User: The target is BrxF, a P-loop-containing protein of the clostridial BREX-3 system: MKEKVMGATFKFSSMNKVEIEKLMKPLILCVRQDKITSYISEYNVLSVNGLLSKNLLRYEFDKRSIFITDEFNKIIDNINDPILIKDFEILFDPAFQLDVLKLFIMANRKKRVTVLWCGKYKNGRLIFAEPEYEDYKSYNISDYDISCIV
The starting nanobody is: QVQLVESGGGLVQAGGSLRLSCTASGRTSSIKDMAWFRQAPGKERDRVSAILWDGSSTWYHDSVKGRFTISRDNAKNTVYLQMNSLKPEDTAVYYCAALLVRRRKSDGGPYYWGQGTQVTVSS

Folding the sequences together gives this model.
Amino acid sequence: MKEKVMGATFKFSSMNKVEIEKLMKPLILCVRQDKITSYISEYNVLSVNGLLSKNLLRYEFDKRSIFITDEFNKIIDNINDPILIKDFEILFDPAFQLDVLKLFIMANRKKRVTVLWCGKYKNGRLIFAEPEYEDYKSYNISDYDISCIV
Amino acid sequence: QVQLVESGGGLVQAGGSLRLSCTASGRTSSIKDMAWFRQAPGKERDRVSAILWDGSSTWYHDSVKGRFTISRDNAKNTVYLQMNSLKPEDTAVYYCAALLVRRRKSDGGPYYWGQGTQVTVSS
Repeated sequence: MKEKVMGATFKFSSMNKVEIEKLMKPLILCVRQDKITSYISEYNVLSVNGLLSKNLLRYEFDKRSIFITDEFNKIIDNINDPILIKDFEILFDPAFQLDVLKLFIMANRKKRVTVLWCGKYKNGRLIFAEPEYEDYKSYNISDYDISCIV
Repeated sequence: QVQLVESGGGLVQAGGSLRLSCTASGRTSSIKDMAWFRQAPGKERDRVSAILWDGSSTWYHDSVKGRFTISRDNAKNTVYLQMNSLKPEDTAVYYCAALLVRRRKSDGGPYYWGQGTQVTVSS
């Protein structure tokens, strides 16, 4: 029988480190950074916004969608795992036409990746921004191969 | 809202220099990068130079490398384009543009634009 892949949500306060390490990866953390400092202390931190902005400047805005995945992968390739990904709001720009969770899932196949979510969690969904903004996104966690820690 | 005010255009002889200025006001903390575009009669508008709002990185189109310099004055929220060794082919309306980090659905496009300033290079 083939196992059906489903994302799931877990409460940080009800889990110890061993239980968290057994979860399906990548981990998506929706907790304040100060609560998880000891858990992530050995991770190599990747702050995405600044690095991607610098690398994309040579492309006109309407051409950046062609190169965004390659530029993101270059950043991942240049940092040793385990990686904590944070500060990635730039990826939600609708001009890039990215599924940001899928991008992280693909990165996790190459290197051990944990994500500090830059938006919010509500009712089984990962949310970025507000509906009046062009970069608004809402992801149903169960549609993705991730473990979300709240 | 971001407002852009341009200045410094004019008429100059080939080989001469001009300095364009673009001062930003309003929600300037939302700016990601600034760019200069130019549009000659009958041609498409082209990006000639760009700078990240924090000044940490710049870009130049090959046609202007070594002749044009983009810079930023953080205290004045002003971006400059120093244009040296000007050629008649640099004649165009020059536009300052700002790209915002976040855009509302009601915004008209990815850039906020200045009104443009004419640069004319005579031979």
How does it sit?

Expert: Numbering each chain sequentially, the binder's CDR2 covers target S53, K54, L57 and R58, and binder D33 pairs with target R64. CDR3 rests on target F61 and reaches the acidic stretch from E130 to D135. All structures and binding outcomes here come from computation, not experiment. Each variant mutates the binder and is compared with the parent, the best design so far.

User: What does L99->K do?

Expert: It is predicted to impair binding severely, leaving no reliable pose. CDR3's L99 lies against target F61, a ring that probably suits a hydrocarbon neighbour better than a charged one.

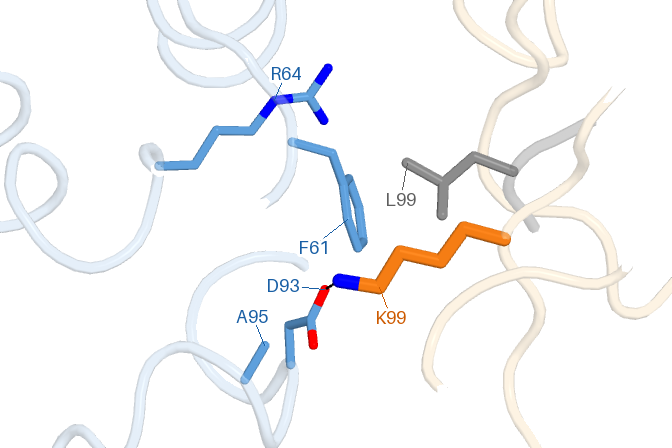
L99->K near target F61 and R64, with the old side chain gray, the new orange and the target blue. Only one of the repeated predictions is pictured each time, with dashes for its possible hydrogen bonds; the text follows the consensus of the predictions, so the two can differ.

User: And D33->G + I51->H?

Expert: Predicted binding falls sharply, and the pose becomes uncertain. Glycine cannot reproduce D33's salt bridge to target R64 or its packing on target L57, which I51 only grazes. That loss is plausible as the cause, but not isolated.

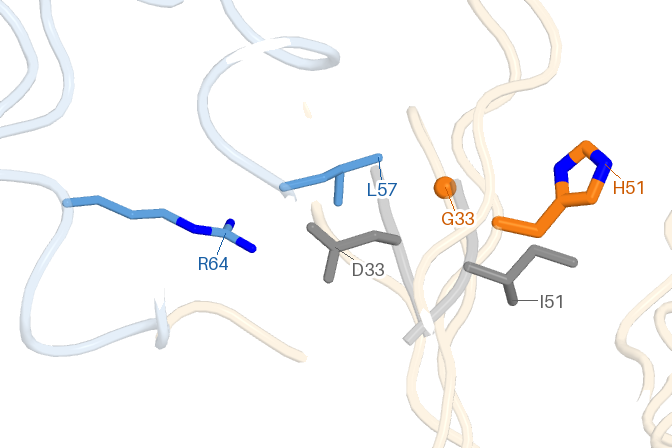
D33->G + I51->H near target L57 and R64.

User: What about I51->Y + S57->W + R104->S + P110->V?

Expert: The set is predicted to impair binding greatly. In the parent, binder S57 touches target K54, R104 hydrogen-bonds to target Y133, and P110 meets target F61. Without a trustworthy new pose, the four effects cannot be separated.

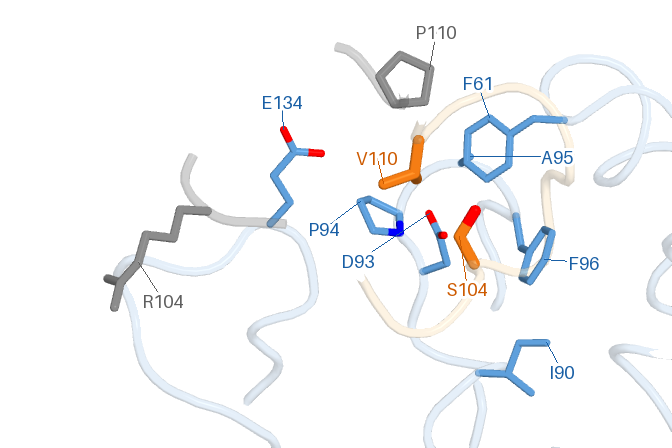
R104->S and P110->V, overlaid on the parent's pose, near target F61 and E134.

User: L52->N + L99->F?

Expert: A large loss is predicted, with no settled placement. CDR2's L52 nestles against target S53, K54 and L57, where polar asparagine may fit poorly. Phenylalanine might also crowd target F61.

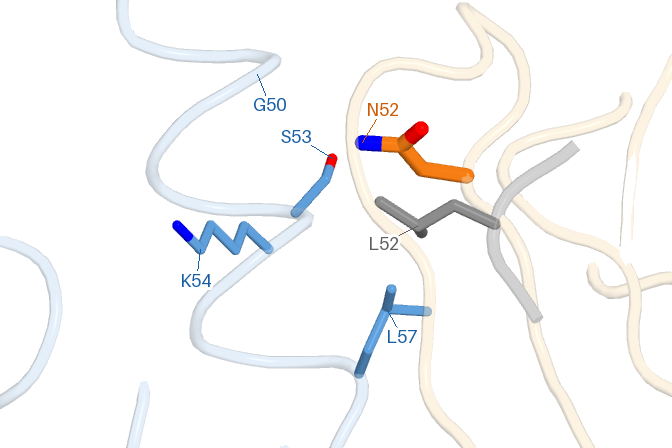
L52->N near target S53, K54 and L57.

User: How does S57->P + K105->R + P110->F + Y111->K fare?

Expert: It is predicted to impair binding badly, and its orientation is unclear. The parent's K105 hydrogen-bonds to the backbone of target P131 and E132, while P110 and Y111 both touch target F61. Several patches change together, so no single cause emerges.

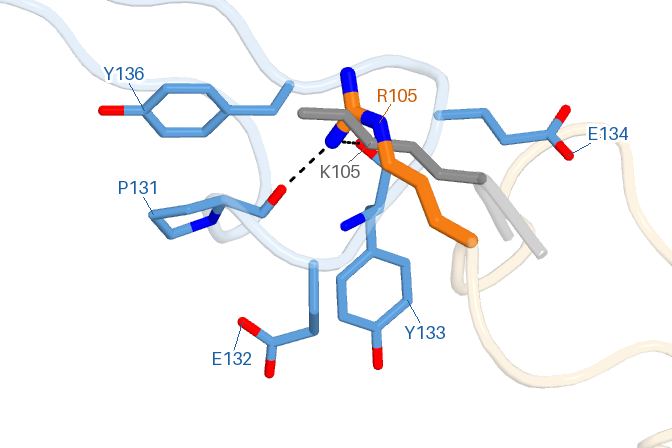
K105->R near target P131, E132 and Y133.

User: And R104->G + D107->K?

Expert: Modelled binding is much weaker, without a dependable pose. D107 has no lasting contact, so suspicion leans toward losing R104's grip on target Y133, though either mutation could disturb CDR3.

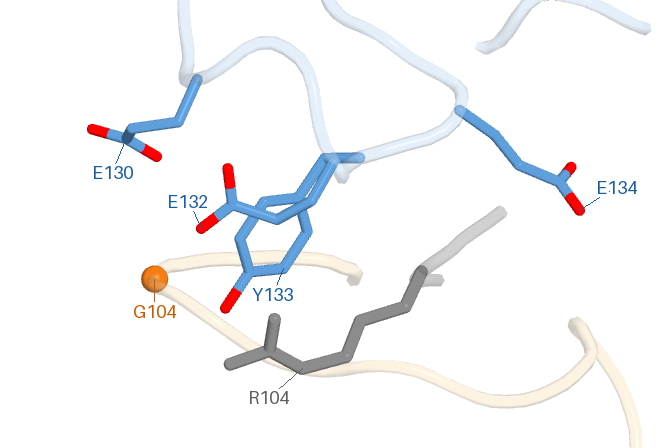
R104->G, overlaid on the parent's pose, near target E132 and Y133.

User: What of K32->L + I51->Q?

Expert: This pair is predicted to improve binding and becomes the parent. CDR1's K32 sits near the like-charged target R64, whereas neutral leucine just brushes R64 and S53. Q51 grazes target L57 as isoleucine does, and binder R102 gains contact with target F128. Relieved repulsion is a reasonable inference, though neither mutation appears alone.

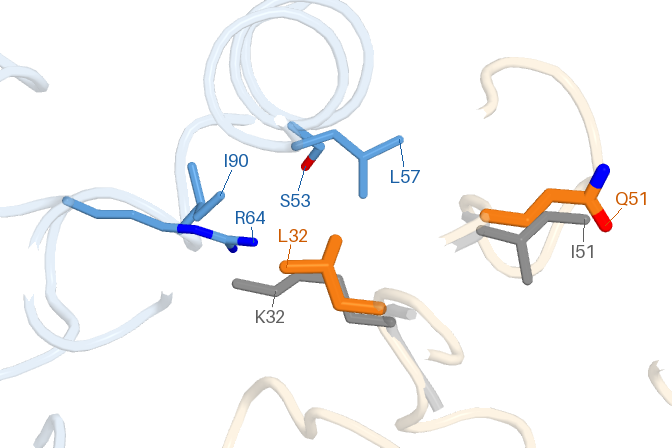
K32->L + I51->Q near target S53, L57 and R64.

User: R103->K + Y111->H?

Expert: The pair is predicted to impair binding strongly and yields no credible pose. R103 forms a salt bridge with target D93, and Y111 leans on target F61. Both replacements are smaller and might fall short.

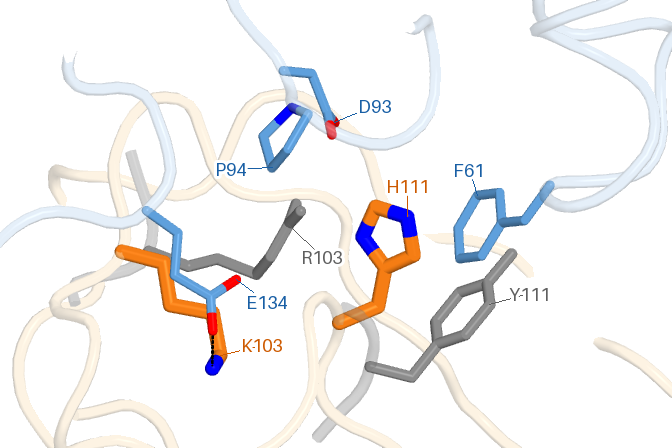
R103->K + Y111->H near target F61 and D93.

User: And R102->K + R104->F?

Expert: Predicted binding drops steeply, leaving the placement in doubt. The parent's R102 pairs with target E130 and D135, and R104 touches target Y133. Which replacement hurts is unresolved.

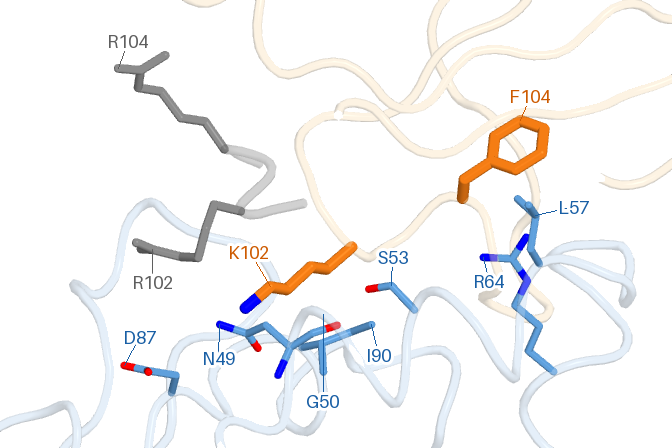
R102->K + R104->F, overlaid on the parent's pose, with target N49, L57 and R64.

User: What happens with L32->Q + T58->E + K105->F + Y111->D?

Expert: They are predicted to impair binding heavily, with no firm pose. Binder L32 and T58 hardly reach the target. Likelier causes are replacing K105 beside the acidic target loop, or swapping the ring beside target F61 for a charge.

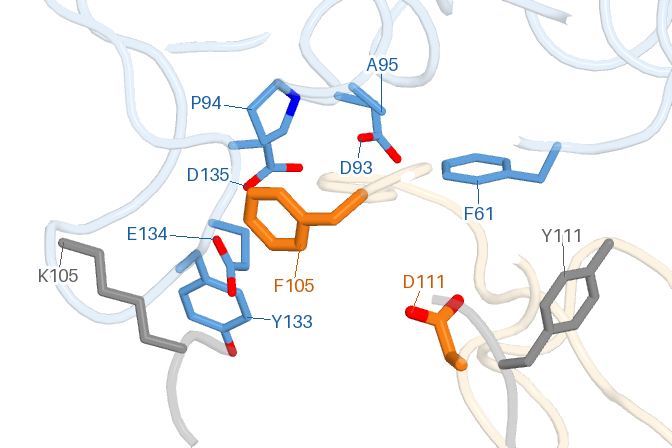
K105->F and Y111->D, overlaid on the parent's pose, near target F61 and E134.

User: L52->I + R102->L?

Expert: Binding is predicted to suffer greatly, and the complex is poorly defined. Isoleucine branches differently and may not match L52's fit against target L57. R102's salt bridges also go, so the cause stays open.

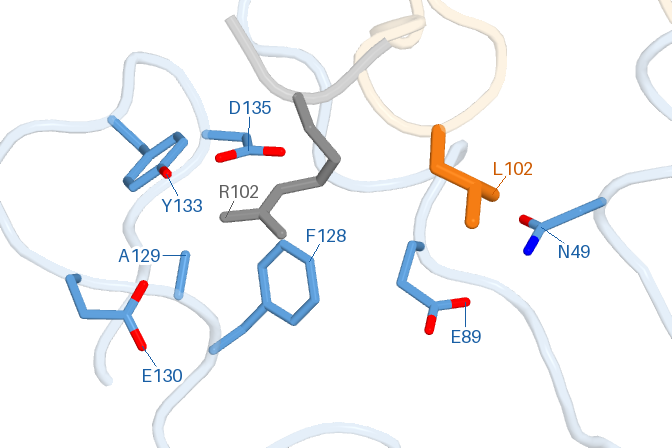
R102->L, overlaid on the parent's pose, near target F128, Y133 and D135.

User: What about R103->K alone?

Expert: It is predicted to impair binding drastically. The backbone hydrogen bond to target E134 survives, but the salt bridge to target D93 disappears. Positive charge seems insufficient without arginine's reach and broad guanidinium group. This could also account for the earlier result with Y111->H.

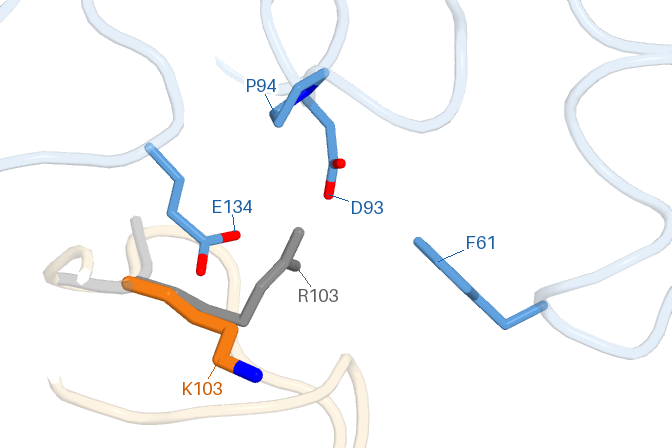
R103->K near target D93 and E134.

User: L32->I + T58->I + R102->Y + R103->S?

Expert: The prediction is far weaker binding and no convincing pose. Serine cannot make R103's salt bridge to target D93, which may be explanation enough, though the other mutations could contribute.

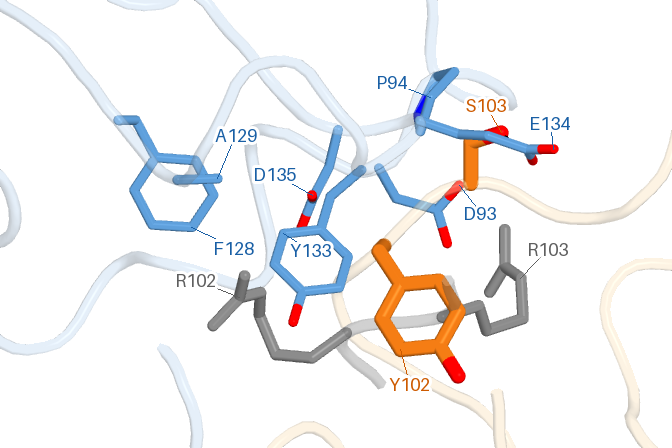
R102->Y and R103->S near target D93, Y133 and D135.

User: And V101->L?

Expert: It is predicted to improve binding, and is carried forward. Valine at this CDR3 position makes no consistent contact, while the longer leucine reaches target N49 and I90, probably burying more nonpolar surface. Binder L32 also settles against target S53, and R102 against target E89.

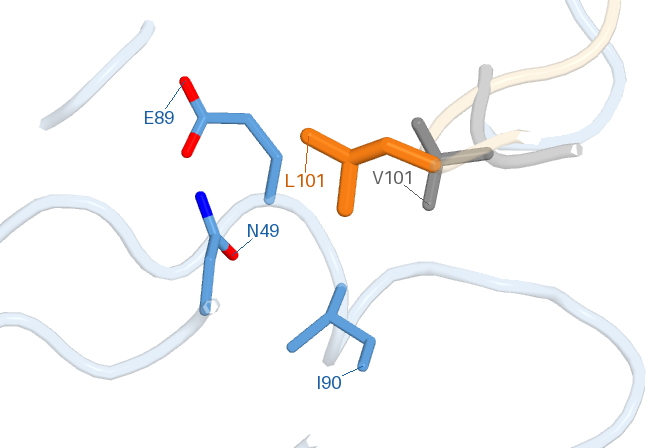
V101->L near target N49, E89 and I90.

User: How about A50->I + L52->Y + L101->H + R102->H?

Expert: These are predicted to impair binding markedly, and no pose is assured. Binder A50 and L52 already meet target L57, so bulkier residues may crowd it. Histidine also replaces the leucine touching target I90, so blame is hard to assign.

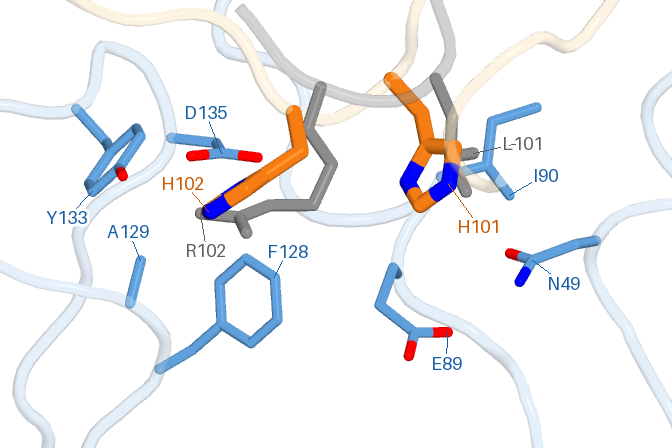
L101->H and R102->H near target I90, Y133 and D135.

User: L32->I + W59->H + L101->R + Y111->F?

Expert: Predicted binding worsens a great deal. Binder H59 still meets target L57 and R58, and F111 still meets target F61. However, R101 loses leucine's contact with target I90 and only skims N49, E89 and D135, while I32 loosens from target S53. Binder R47 loses its hydrogen bond to target R58's backbone, and R102 leaves target E89 and F128. The damage looks distributed.

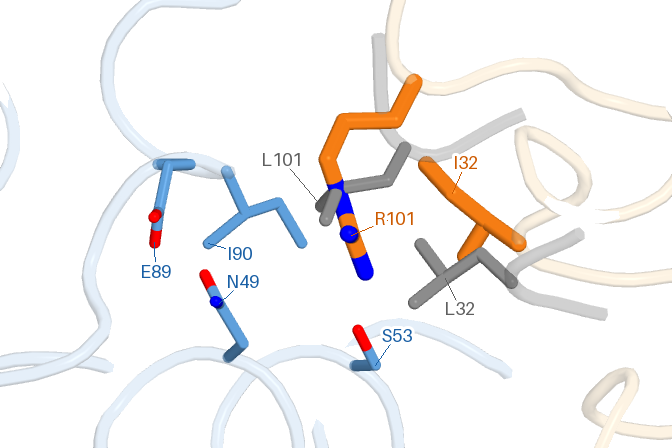
L32->I and L101->R near target N49, S53 and I90.

User: And D33->E + D54->I + S56->N + R102->G?

Expert: This variant is predicted to improve binding and becomes the parent. E33 preserves the contacts with target R64 and L57. Binder I54 packs against target N49 and G50, where aspartate has no stable contact. Binder L32 shifts from target S53 to I90, and binder N56 and S57 no longer hold target K54.

G102 gives up arginine's packing and its salt bridge to target D135, so those are dispensable here. The new nonpolar contacts may compensate, but no mutation can be credited alone.

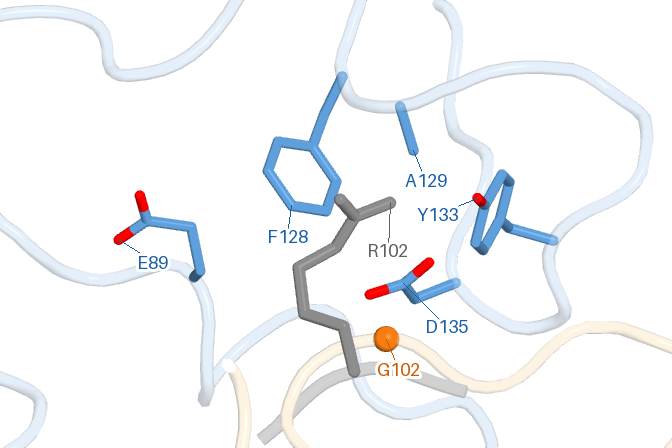
R102->G near target F128, Y133 and D135.

User: What does L101->K do?

Expert: It is predicted to impair binding, so leucine stays. L101 rests on target E89 and I90, whereas lysine finds no steady partner, even with that glutamate nearby. Binder R103 gains a salt bridge to target E134, but that apparently cannot offset the lost packing.

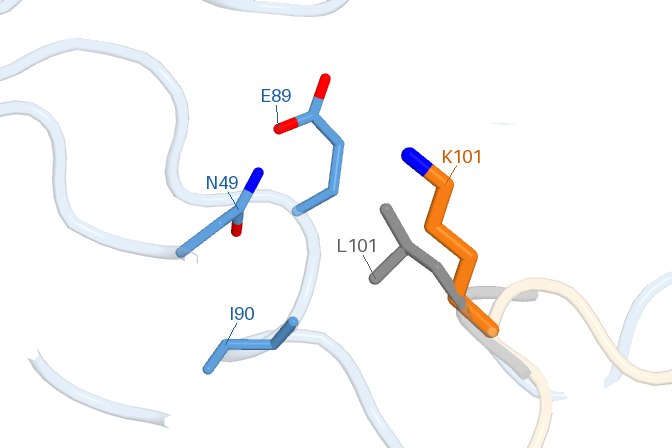
L101->K near target N49, E89 and I90.

User: Which design is best overall?

Expert: It carries K32->L + D33->E + I51->Q + D54->I + S56->N + V101->L + R102->G, has a confidently modelled interface, and is predicted to bind far better than the start.
Its sequence is: QVQLVESGGGLVQAGGSLRLSCTASGRTSSILEMAWFRQAPGKERDRVSAQLWIGNSTWYHDSVKGRFTISRDNAKNTVYLQMNSLKPEDTAVYYCAALLLGRRKSDGGPYYWGQGTQVTVSS

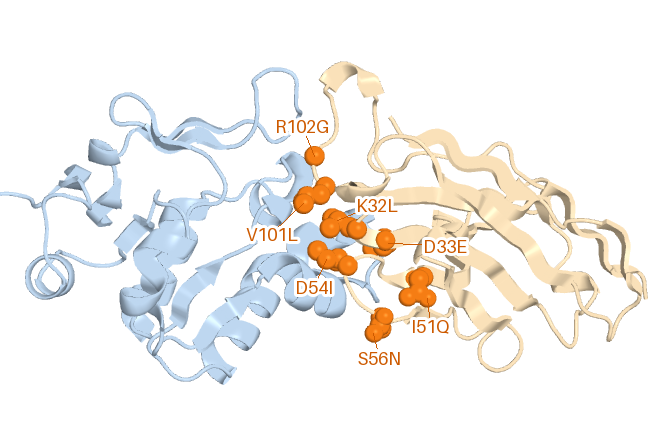
The final complex, with the target pale blue, the binder pale orange and changed side chains as orange spheres.

User: What does this target want from a binder?

Expert: Single mutations give the clearest evidence. The predictions favor binder R103 for target D93, L99 against target F61, and L101 against target I90. Lysine is disfavored at all three.

Combined mutations suggest, less firmly, an acidic residue at binder 33 and a neutral leucine at 32, near target R64, plus a nonpolar residue at binder 54 for target N49 and G50. Position 102 can do without arginine in that setting.

The best model also keeps binder R47, A50, L52 and W59 around target L57, P110 and Y111 on target F61, and R104 and K105 along the loop containing target Y133. Overall, the predictions favor adding nonpolar contact at the edges, while avoiding extra bulk or charge in spots that are already well packed.